# Side-chain replacements in a nanobody against an Acidithiobacillus DUF302 protein

The target is a DUF302 domain-containing protein from Acidithiobacillus.

Target sequence: MNDKNVRGLQQWVSSIGPDVLVTRMEAQLEKSRFTLFGRIDHAHAARSAGLFLPFCTVLIFGRPSGGTELMRVFPTLAIDLPSKILVYQREADVSVVAFTDLSYTVERHGLQGDRLLAQVDAFDREVHTIISTVLTDSG

Starting nanobody, numbered sequentially: QVQLQESGGGLVQPGGSLRLSCAASGSISSIKMMGWYRQPPGKQREWVATILSWGFKTYADSVKGRFAISRDNAKNTVYLQMNDLKPEDTAVYYCNANTNLDLSWGQGTQVTVSS

Co-folded model of the target and the binder:
């Protein structure tokens, strides 16, 4: 298996099944008052094309108020928003949750400013907390 | 890879206290979270407490107010202070660590709360 880090991408390894992780993640995002804009089921899309891909689902989520505030400052951020969480099966009995920190994304677009970066950092910590909650099976 | 070593388990009377330690070694710079789990006799392993790299802490409802998780960054060690212990807290206690690449578990330490 390729164990390489991906720049800006946070990853969490789990023995919990990826379908269970998605279900818990959706519930926890809703409890935290995030909007779930949709999901992309890449494994299903692959099967529809006659191909095989192990479990691989992207959850698309955010708070429109937060996203709109950022996009007013840097409209180019719209290509990278809303935020996304990936859940995929890396191996039998090995699932991964992945999230690109918003701080990485906004710096890529040249966003600066202590107050705005602090708000972005707080958002990233909130998402990390949600992910850690899903991984601890408290649900 | 991260290696984890638990210690501090033992036999204690109801109402007593124990402090568990989990020392981390190896590729420790990327640990994002550490946690404590327990497996009571004849039951599935259950989550007890988690500490994130910036110090945010969470607890299972069954241990809130009695247990406290903490971290000593200089020693790369996470602790579980267990107070007001009850027979229901009898279990093998495991720590784990999640990095960007791995989920690592310790071997466990036995805690027995005898009436």
């Amino acid at each position: 298996m390729n164990d390489k880090n991906v720049r800006g991408l946070q990853q969490w390894v789990s023995s919990i099944g990826p379908d269970v992780l998605v279900t818990r993640m959706e519930a926890q995002l809703e409890k935290s008052r995030f909007t779930l804009f949709g999901r992309i089921d890449h494994a299903h899309a692959a099967r529809s094309a006659g191909l095989f891909l192990p479990f691989c689902t992207v959850l698309i989520f955010g708070r429109p108020s937060g996203g709109t505030e950022l996009m007013r400052v840097f409209p180019t951020l719209a290509i990278d928003l809303p935020s996304k969480i990936l859940v995929y099966q890396r191996e039998a009995d090995v699932s991964v949750v992945a999230f690109t920190d918003l701080s990485y994304t906004v710096e890529r677009h040249g966003l600066q400013g202590d107050r705005l970066l602090a708000q972005v950092d707080a958002f990233d910590r909130e998402v990390h907390t949600i992910i850690s909650t899903v991984l601890t099976d408290s649900g | 890879q991260v290696q984890l070593q638990e210690s501090g388990g033992g036999l204690v009377q109801p109402g007593g206290s124990l402090r568990l330690s989990c020392a981390a070694s190896g590729s420790i710079s990327s640990i994002k979270m550490m946690g404590w789990y327990r497996q009571p006799p004849g039951k599935q392993r259950e989550w007890v407490a988690t500490i994130l790299s910036w110090g945010f802490k969470t607890y299972a409802d069954s241990v809130k107010g009695r247990f406290a998780i903490s971290r000593d960054n200089a020693k790369n060690t996470v602790y579980l202070q267990m107070n007001d212990l009850k027979p229901e807290d009898t279990a093998v206690y495991y720590c784990n660590a999640n990095t960007n690449l791995d989920l690592s578990w310790g071997q466990g330490t036995q805690v027995t709360v005898s009436s």

All structures and binding changes here come from computational predictions rather than measurements.

## Round 1: Lys32→Tyr

Of the starting design, our first incumbent, and its Lys32→Tyr variant, the better predicted binder is the incumbent, by far. Lys32 in CDR1 lies against the target's Gln10 and Trp12 and hydrogen bonds to the backbone of Gln11, all on one strand. The tyrosine variant cannot be placed reliably on the target, so contacts do not explain the loss. Lys32 stays.

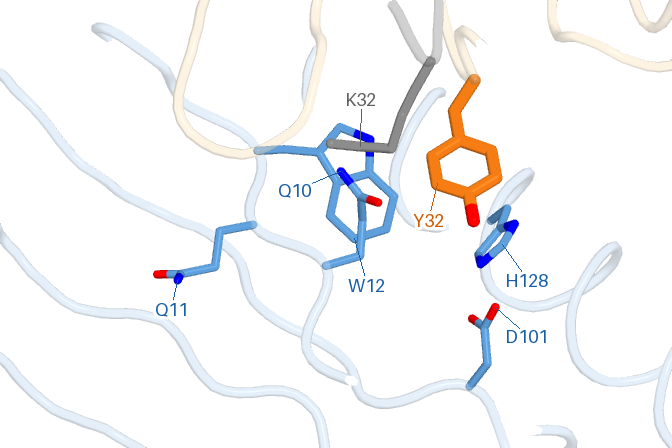
Lys32→Tyr, with the old side chain gray, the new one orange and target residues, including Gln10, Gln11 and Trp12, blue. These views use one predicted model apiece and draw its polar contacts as dashes; the text counts only contacts that most of the models share.

## Round 2: Phe56→Arg

If we introduce Phe56→Arg, what we see is tighter predicted binding. This CDR2 position rests on the target's helical Thr129 with either side chain. Arginine may suit that small polar residue better, since it offers a hydrogen-bonding tip as well as an aliphatic stem. The variant becomes the incumbent.

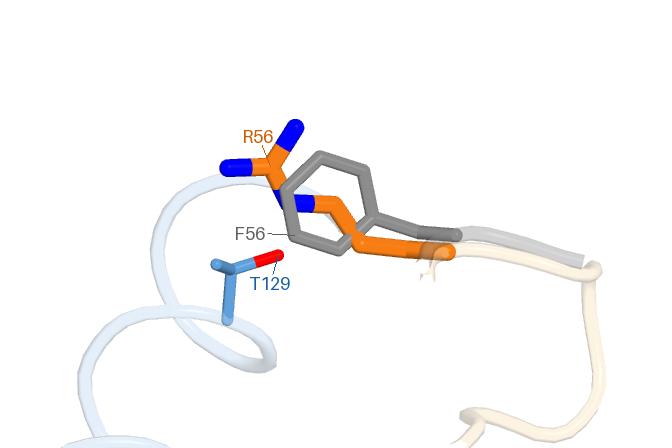
Phe56→Arg beside target Thr129.

## Round 3: Met33→Phe

The binder with Met33→Phe is predicted to underperform the incumbent by a wide margin. Met33 in CDR1 touches Ser132 and Leu135 on the target helix, while the variant has no dependable bound structure. A rigid ring may be harder to accommodate than flexible methionine in the loop as it stands. Met33 is kept.

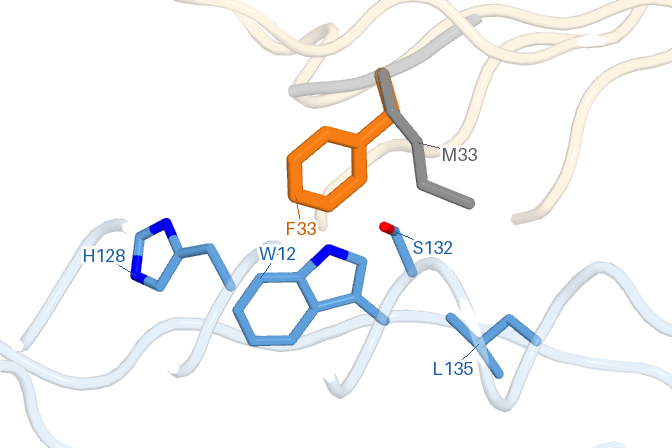
Met33→Phe overlaid on the earlier design's pose, with target Trp12, His128, Ser132 and Leu135.

## Round 4: Trp54→Gly

If Trp54→Gly goes ahead, the incumbent is expected to remain much the better binder. Trp54 in CDR2 leans on the target's Arg125, and with glycine the model finds no convincing complex. Glycine removes the whole side chain and frees the backbone, so lost packing and a floppier loop are both plausible causes. The replacement is dropped.

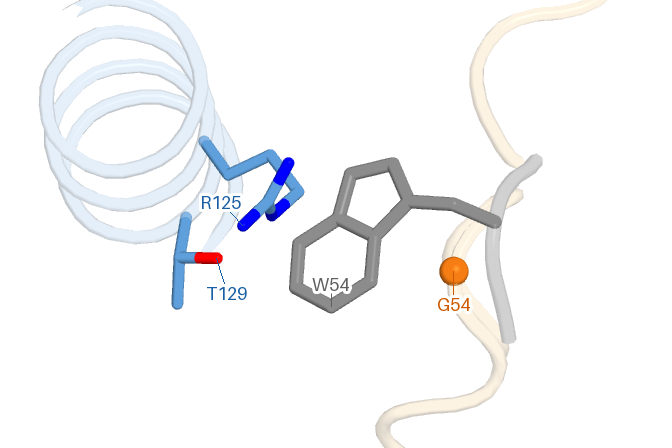
Trp54→Gly near target Arg125 and Thr129.

## Round 5: Trp54→Phe

Between the incumbent and the Trp54→Phe variant, the better predicted binder is the variant. Phenylalanine keeps the contact with target Arg125 and also reaches His128. Elsewhere, binder Leu52 picks up target Ser132, while binder Met33 loses target Leu135. Given the glycine result, I infer that this stretch of helix favors a ring and that the smaller one sits better. Phe54 joins Arg56 in the incumbent.

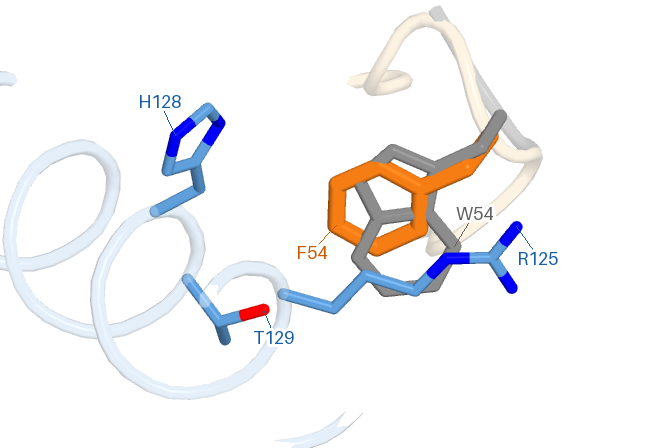
Trp54→Phe with target Arg125, His128 and Thr129.

## Round 6: Met33→Phe

If we introduce Met33→Phe with Phe54 now in place, we see much looser predicted binding. In this incumbent, Met33 spans the target's strand and helix, touching Trp12 and Ser132. The variant again lacks a trustworthy placement, so the change in CDR2 has not made this replacement acceptable. Met33 stays.

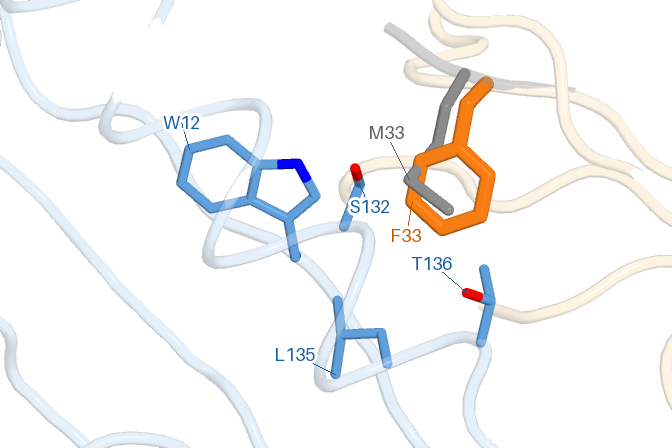
Met33→Phe among target Trp12, Ser132, Leu135 and Thr136.

## Round 7: Leu101→Phe and Asp102→Pro

The binder with Leu101→Phe and Asp102→Pro falls far short of the incumbent in predicted binding. In CDR3, Leu101 lies against the target's loop residues Asp3 and Lys4, and its backbone hydrogen bonds to target Arg90. Binder Asp102 only grazes target Val13.

No reliable complex emerges for the variant. Proline could distort the loop, or the ring could fit poorly, but the two effects cannot be separated here. Neither replacement is kept.

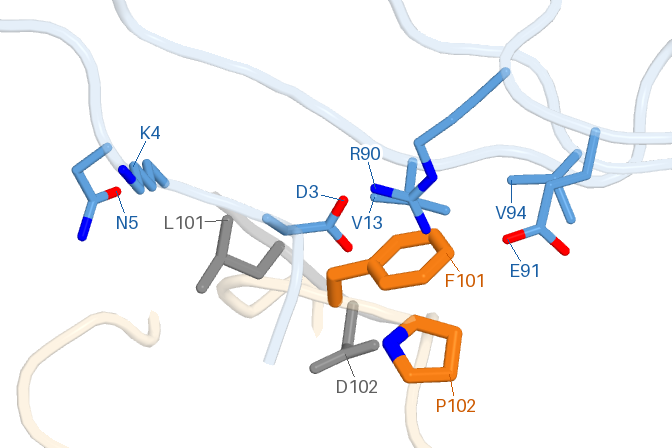
Leu101→Phe and Asp102→Pro overlaid on the earlier design's pose, with target residues including Asp3, Lys4, Val13 and Arg90.

## Round 8: Leu52→Trp

If Leu52→Trp goes ahead, the incumbent remains the far better binder in the prediction. Leu52 in CDR2 sits against target Thr129 and Ser132, about a helical turn apart. The tryptophan variant has no clear docking position, perhaps because such a large ring keeps the loop from approaching the helix. Leu52 is retained.

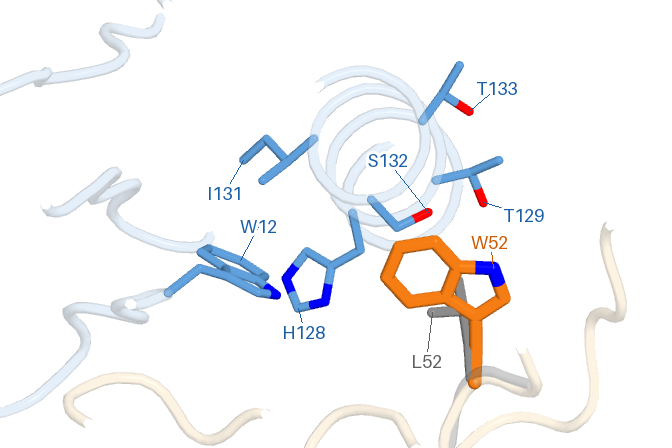
Leu52→Trp overlaid on the earlier design's pose, with target residues including His128, Thr129 and Ser132.

## Round 9: Leu52→His

Of the incumbent and the Leu52→His variant, the incumbent is predicted to bind much better. Leucine's packing against target Thr129 and Ser132 again gives way to an uncertain complex. Histidine is much smaller than tryptophan, so bulk alone is unlikely to explain both results. The position seems to prefer an aliphatic side chain to a flat ring with a polar group, and Leu52 stays.

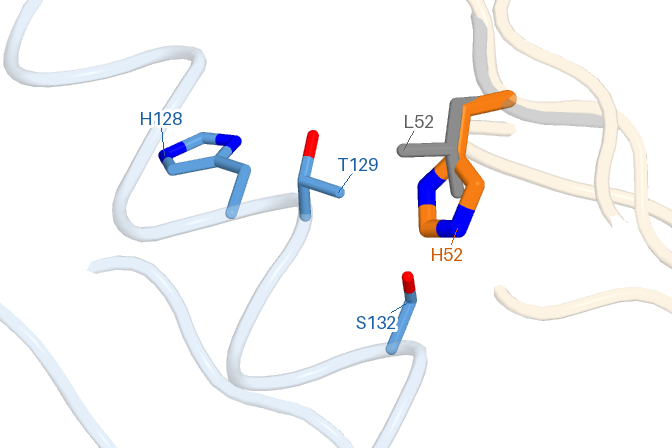
Leu52→His overlaid on the earlier design's pose, with target His128, Thr129 and Ser132.

## Round 10: Met33→Val

If we introduce Met33→Val, modelled binding becomes far looser. Methionine reaches target Trp12 and Ser132, whereas the valine variant cannot be positioned with confidence. Valine is also hydrophobic, but it is short and branches close to the backbone, so it may fail to span the gap between strand and helix. The incumbent stands.

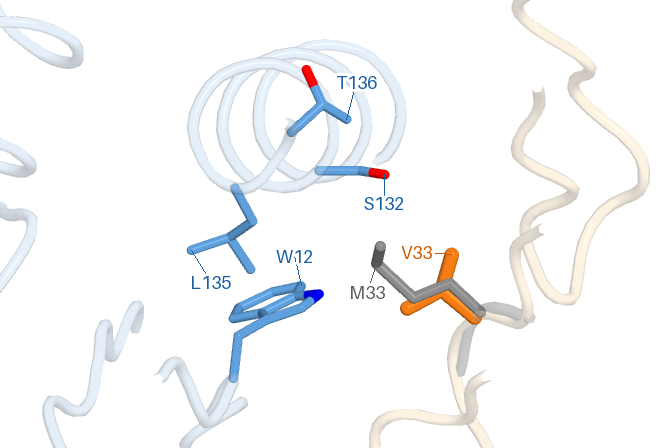
Met33→Val with target Trp12, Ser132, Leu135 and Thr136.

## Round 11: Thr50→Met and Leu103→Val

The binder with Thr50→Met and Leu103→Val is computed to underperform the incumbent severely. Thr50 in CDR2 just brushes target Thr136, and Leu103 in CDR3 rests on target Val13. The variant yields no credible binding geometry. Methionine might crowd the helix, or valine might fall short of the strand, but neither is tested alone. Both are discarded.

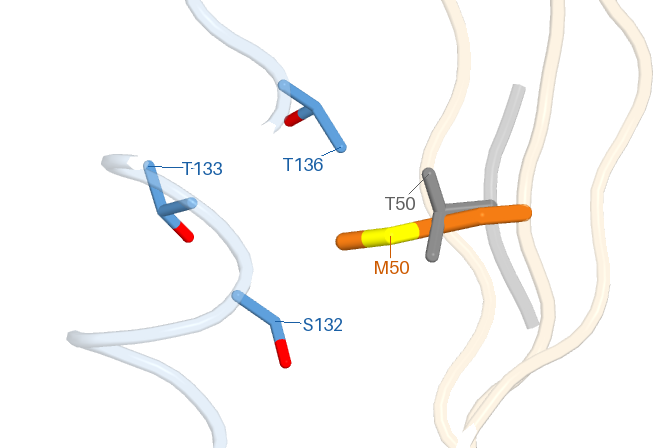
Thr50→Met near target Ser132, Thr133 and Thr136.

## Round 12: Leu103→Phe

If Leu103→Phe goes ahead, the incumbent is expected to be the better binder by a long way. Leucine touches target Val13, and the ring extends that contact to Ser14 and Ser15. Binder Met33 gains target Leu135, while binder Lys32 trades its hydrogen bond to the target's Gln11 backbone for one to Gln10.

That trade may signal a less favorable seating along the strand, though the contacts do not clearly account for so large a drop. Leu103 is kept.

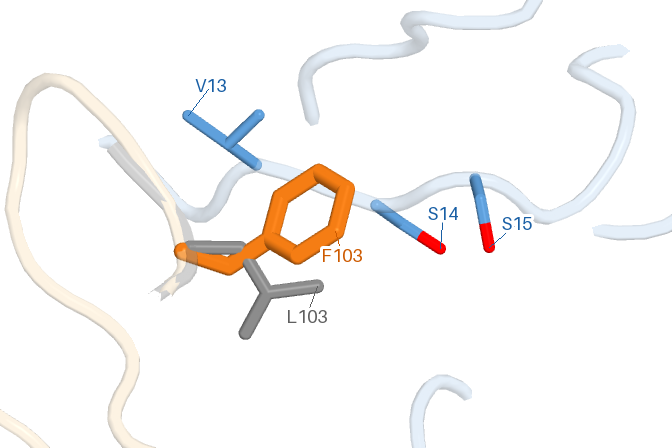
Leu103→Phe alongside target Val13, Ser14 and Ser15.

## Round 13: Asn98→Ala

Between the incumbent and the Asn98→Ala variant, the prediction strongly favors the incumbent. Asn98 in CDR3 nestles against target Trp12 and hydrogen bonds to the backbone of Val13. Alanine has no side-chain amide to make that bond, and the variant has no well-defined place on the target. Asn98 probably anchors CDR3 to the strand, and it stays.

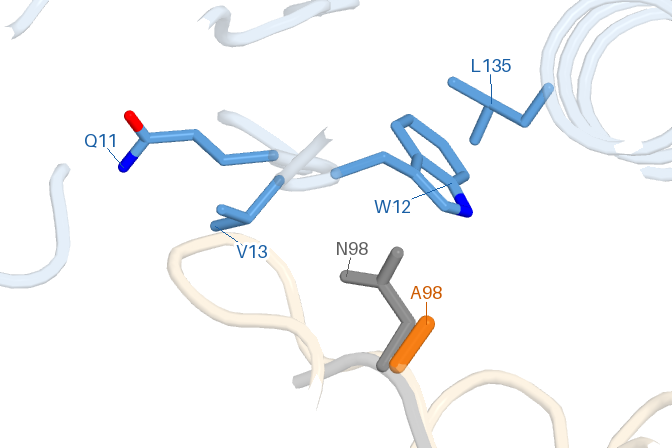
Asn98→Ala overlaid on the earlier design's pose, with target Gln11, Trp12, Val13 and Leu135.

## Round 14: Asn100→Arg

If we introduce Asn100→Arg, what we see is much weaker predicted binding. Asn100 in CDR3 hydrogen bonds to target Asn5 and the Gln11 backbone. Arginine merely lies against those residues and bonds instead to the backbone of target Asp3 and Lys4.

Binder Lys32 also shifts its hydrogen bond from the target's Gln11 backbone to Gln10, binder Leu103 loses target Val13, and binder Met33 gains target Leu135. The long side chain appears to exchange a hold on the strand for a less useful one on the loop. Asn100 remains.

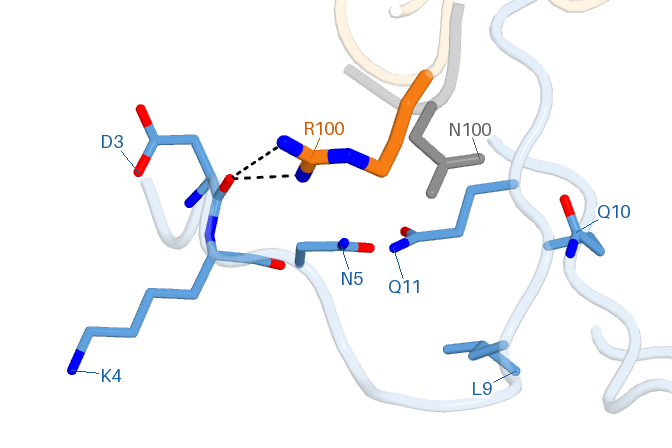
Asn100→Arg with target residues including Asp3, Lys4, Asn5 and Gln11.

## Round 15: Arg56→Lys and Thr58→Asn

The binder with Arg56→Lys and Thr58→Asn roughly matches the incumbent in predicted binding. Lysine rests on target Thr129 as arginine does. Thr58, also in CDR2, has no consistent target contact, and asparagine there only skims target Thr133. Binder Met33 and Asn100 gain packing against target Leu135 and Gln11, respectively. Either long, positive side chain seems workable at position 56, at least in this pairing, but the incumbent keeps Arg56 and Thr58.

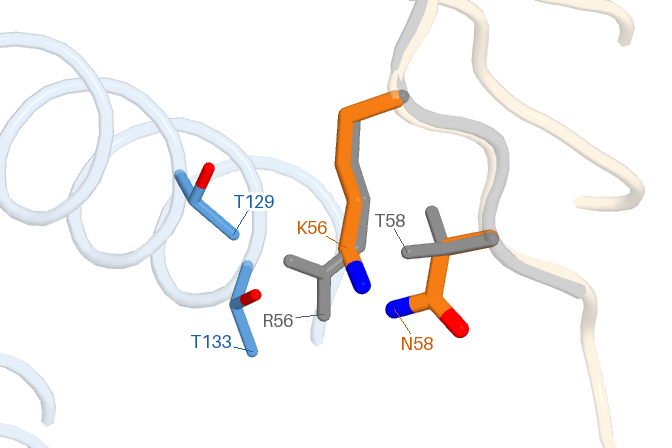
Arg56→Lys and Thr58→Asn with target Thr129 and Thr133.

## Round 16: Lys32→Tyr and Met33→Phe

If Lys32→Tyr and Met33→Phe go ahead together, the incumbent is predicted to be outperformed. Tyr32 preserves lysine's contacts with target Gln10 and Trp12 and the hydrogen bond to the Gln11 backbone. Phe33 keeps target Trp12 and Ser132 and adds Leu135 and Thr136.

Binder Leu52 now reaches target His128. Binder Leu101 gives up its bond to target Arg90 and settles against Gln11, with a backbone-to-backbone hydrogen bond, while binder Leu103 leaves target Val13.

Each replacement alone causes a large predicted loss in earlier rounds, so the gain belongs to the pair. Perhaps the adjacent rings seat CDR1 in a way that neither manages singly. Both enter the incumbent.

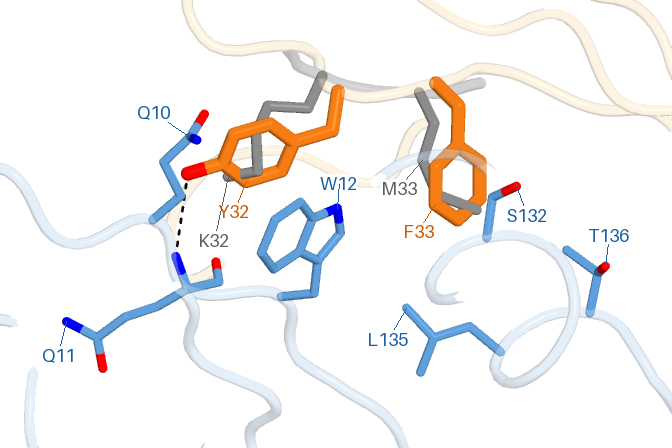
Lys32→Tyr and Met33→Phe with target Gln10, Gln11, Trp12, Ser132, Leu135 and Thr136.

## Round 17: Asn100→Gln

Of the incumbent and the Asn100→Gln variant, the better predicted binder is the incumbent. Glutamine retains the hydrogen bonds to target Asn5 and the Gln11 backbone and adds one to the Leu9 backbone. Binder Tyr32 also gains a bond to target Gln10. These contacts do not explain the decline, although a longer, more flexible side chain may cost more to hold in place. Asn100 stays.

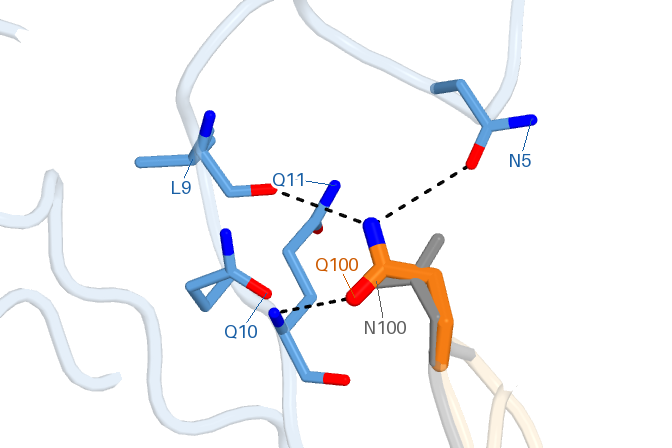
Asn100→Gln with target Asn5, Leu9, Gln10 and Gln11.

## Round 18: Tyr32→Asn and Phe33→Asn

If we introduce Tyr32→Asn and Phe33→Asn, we see far looser computed binding. The rings cover the target strand from Gln10 to Trp12 and the helix at Ser132, Leu135 and Thr136. With asparagines there, no reliable bound arrangement appears. Small polar side chains probably cannot replace that packing, though the loss cannot be assigned to either position. The incumbent is unchanged.

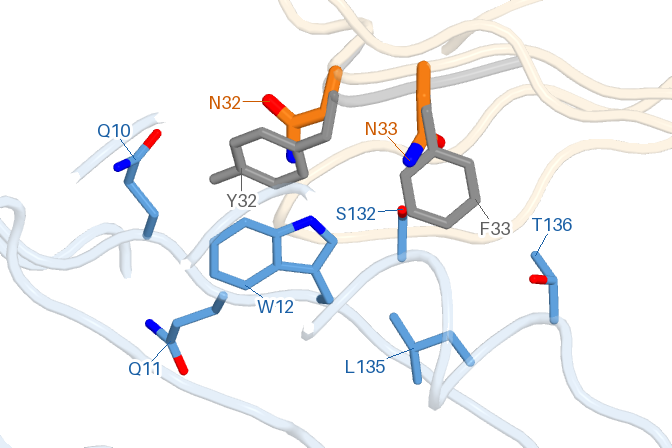
Tyr32→Asn and Phe33→Asn overlaid on the earlier design's pose, with target Gln10, Gln11, Trp12, Ser132, Leu135 and Thr136.

## What this target wants from a binder

The best design overall carries Lys32→Tyr, Met33→Phe, Trp54→Phe and Phe56→Arg. It is predicted to bind far better than the starting nanobody, with moderate confidence in the modelled interface.

Final sequence: QVQLQESGGGLVQPGGSLRLSCAASGSISSIYFMGWYRQPPGKQREWVATILSFGRKTYADSVKGRFAISRDNAKNTVYLQMNDLKPEDTAVYYCNANTNLDLSWGQGTQVTVSS

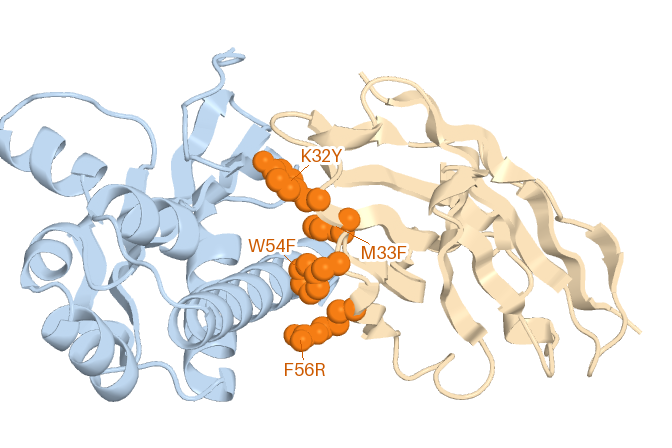
The whole final complex, with the target pale blue, the binder pale orange and side chains that differ from the start as orange spheres.

The predictions favor a binder that holds both the target strand around Trp12 and the helix from Arg125 to Thr136. In CDR1, Tyr32 and Phe33 bridge these surfaces, and they are favored when introduced together.

Along the helix, the predictions favor aliphatic Leu52, a compact aromatic ring at 54 and a long, positive side chain at 56. In the final model, binder Arg56 hydrogen bonds to target Thr129, and framework Trp47, which is never varied, rests on target Thr136.

In CDR3, they favor short amides at 98 and 100, which hydrogen bond to the target backbone at Val13 and Gln11. Binder Leu101 adds packing against target Asp3, Lys4 and Gln11, plus a backbone bond to Gln11.

The predictions argue against making either aromatic CDR1 replacement alone, and against valine at 33, paired asparagines at 32 and 33, rings at 52 or 103, glycine at 54, alanine at 98 and longer side chains at 100. Phe101 with Pro102 and Met50 with Val103 are disfavored as pairs. Extra contacts alone are a poor guide here, since Phe103 and Gln100 both add some and still weaken predicted binding.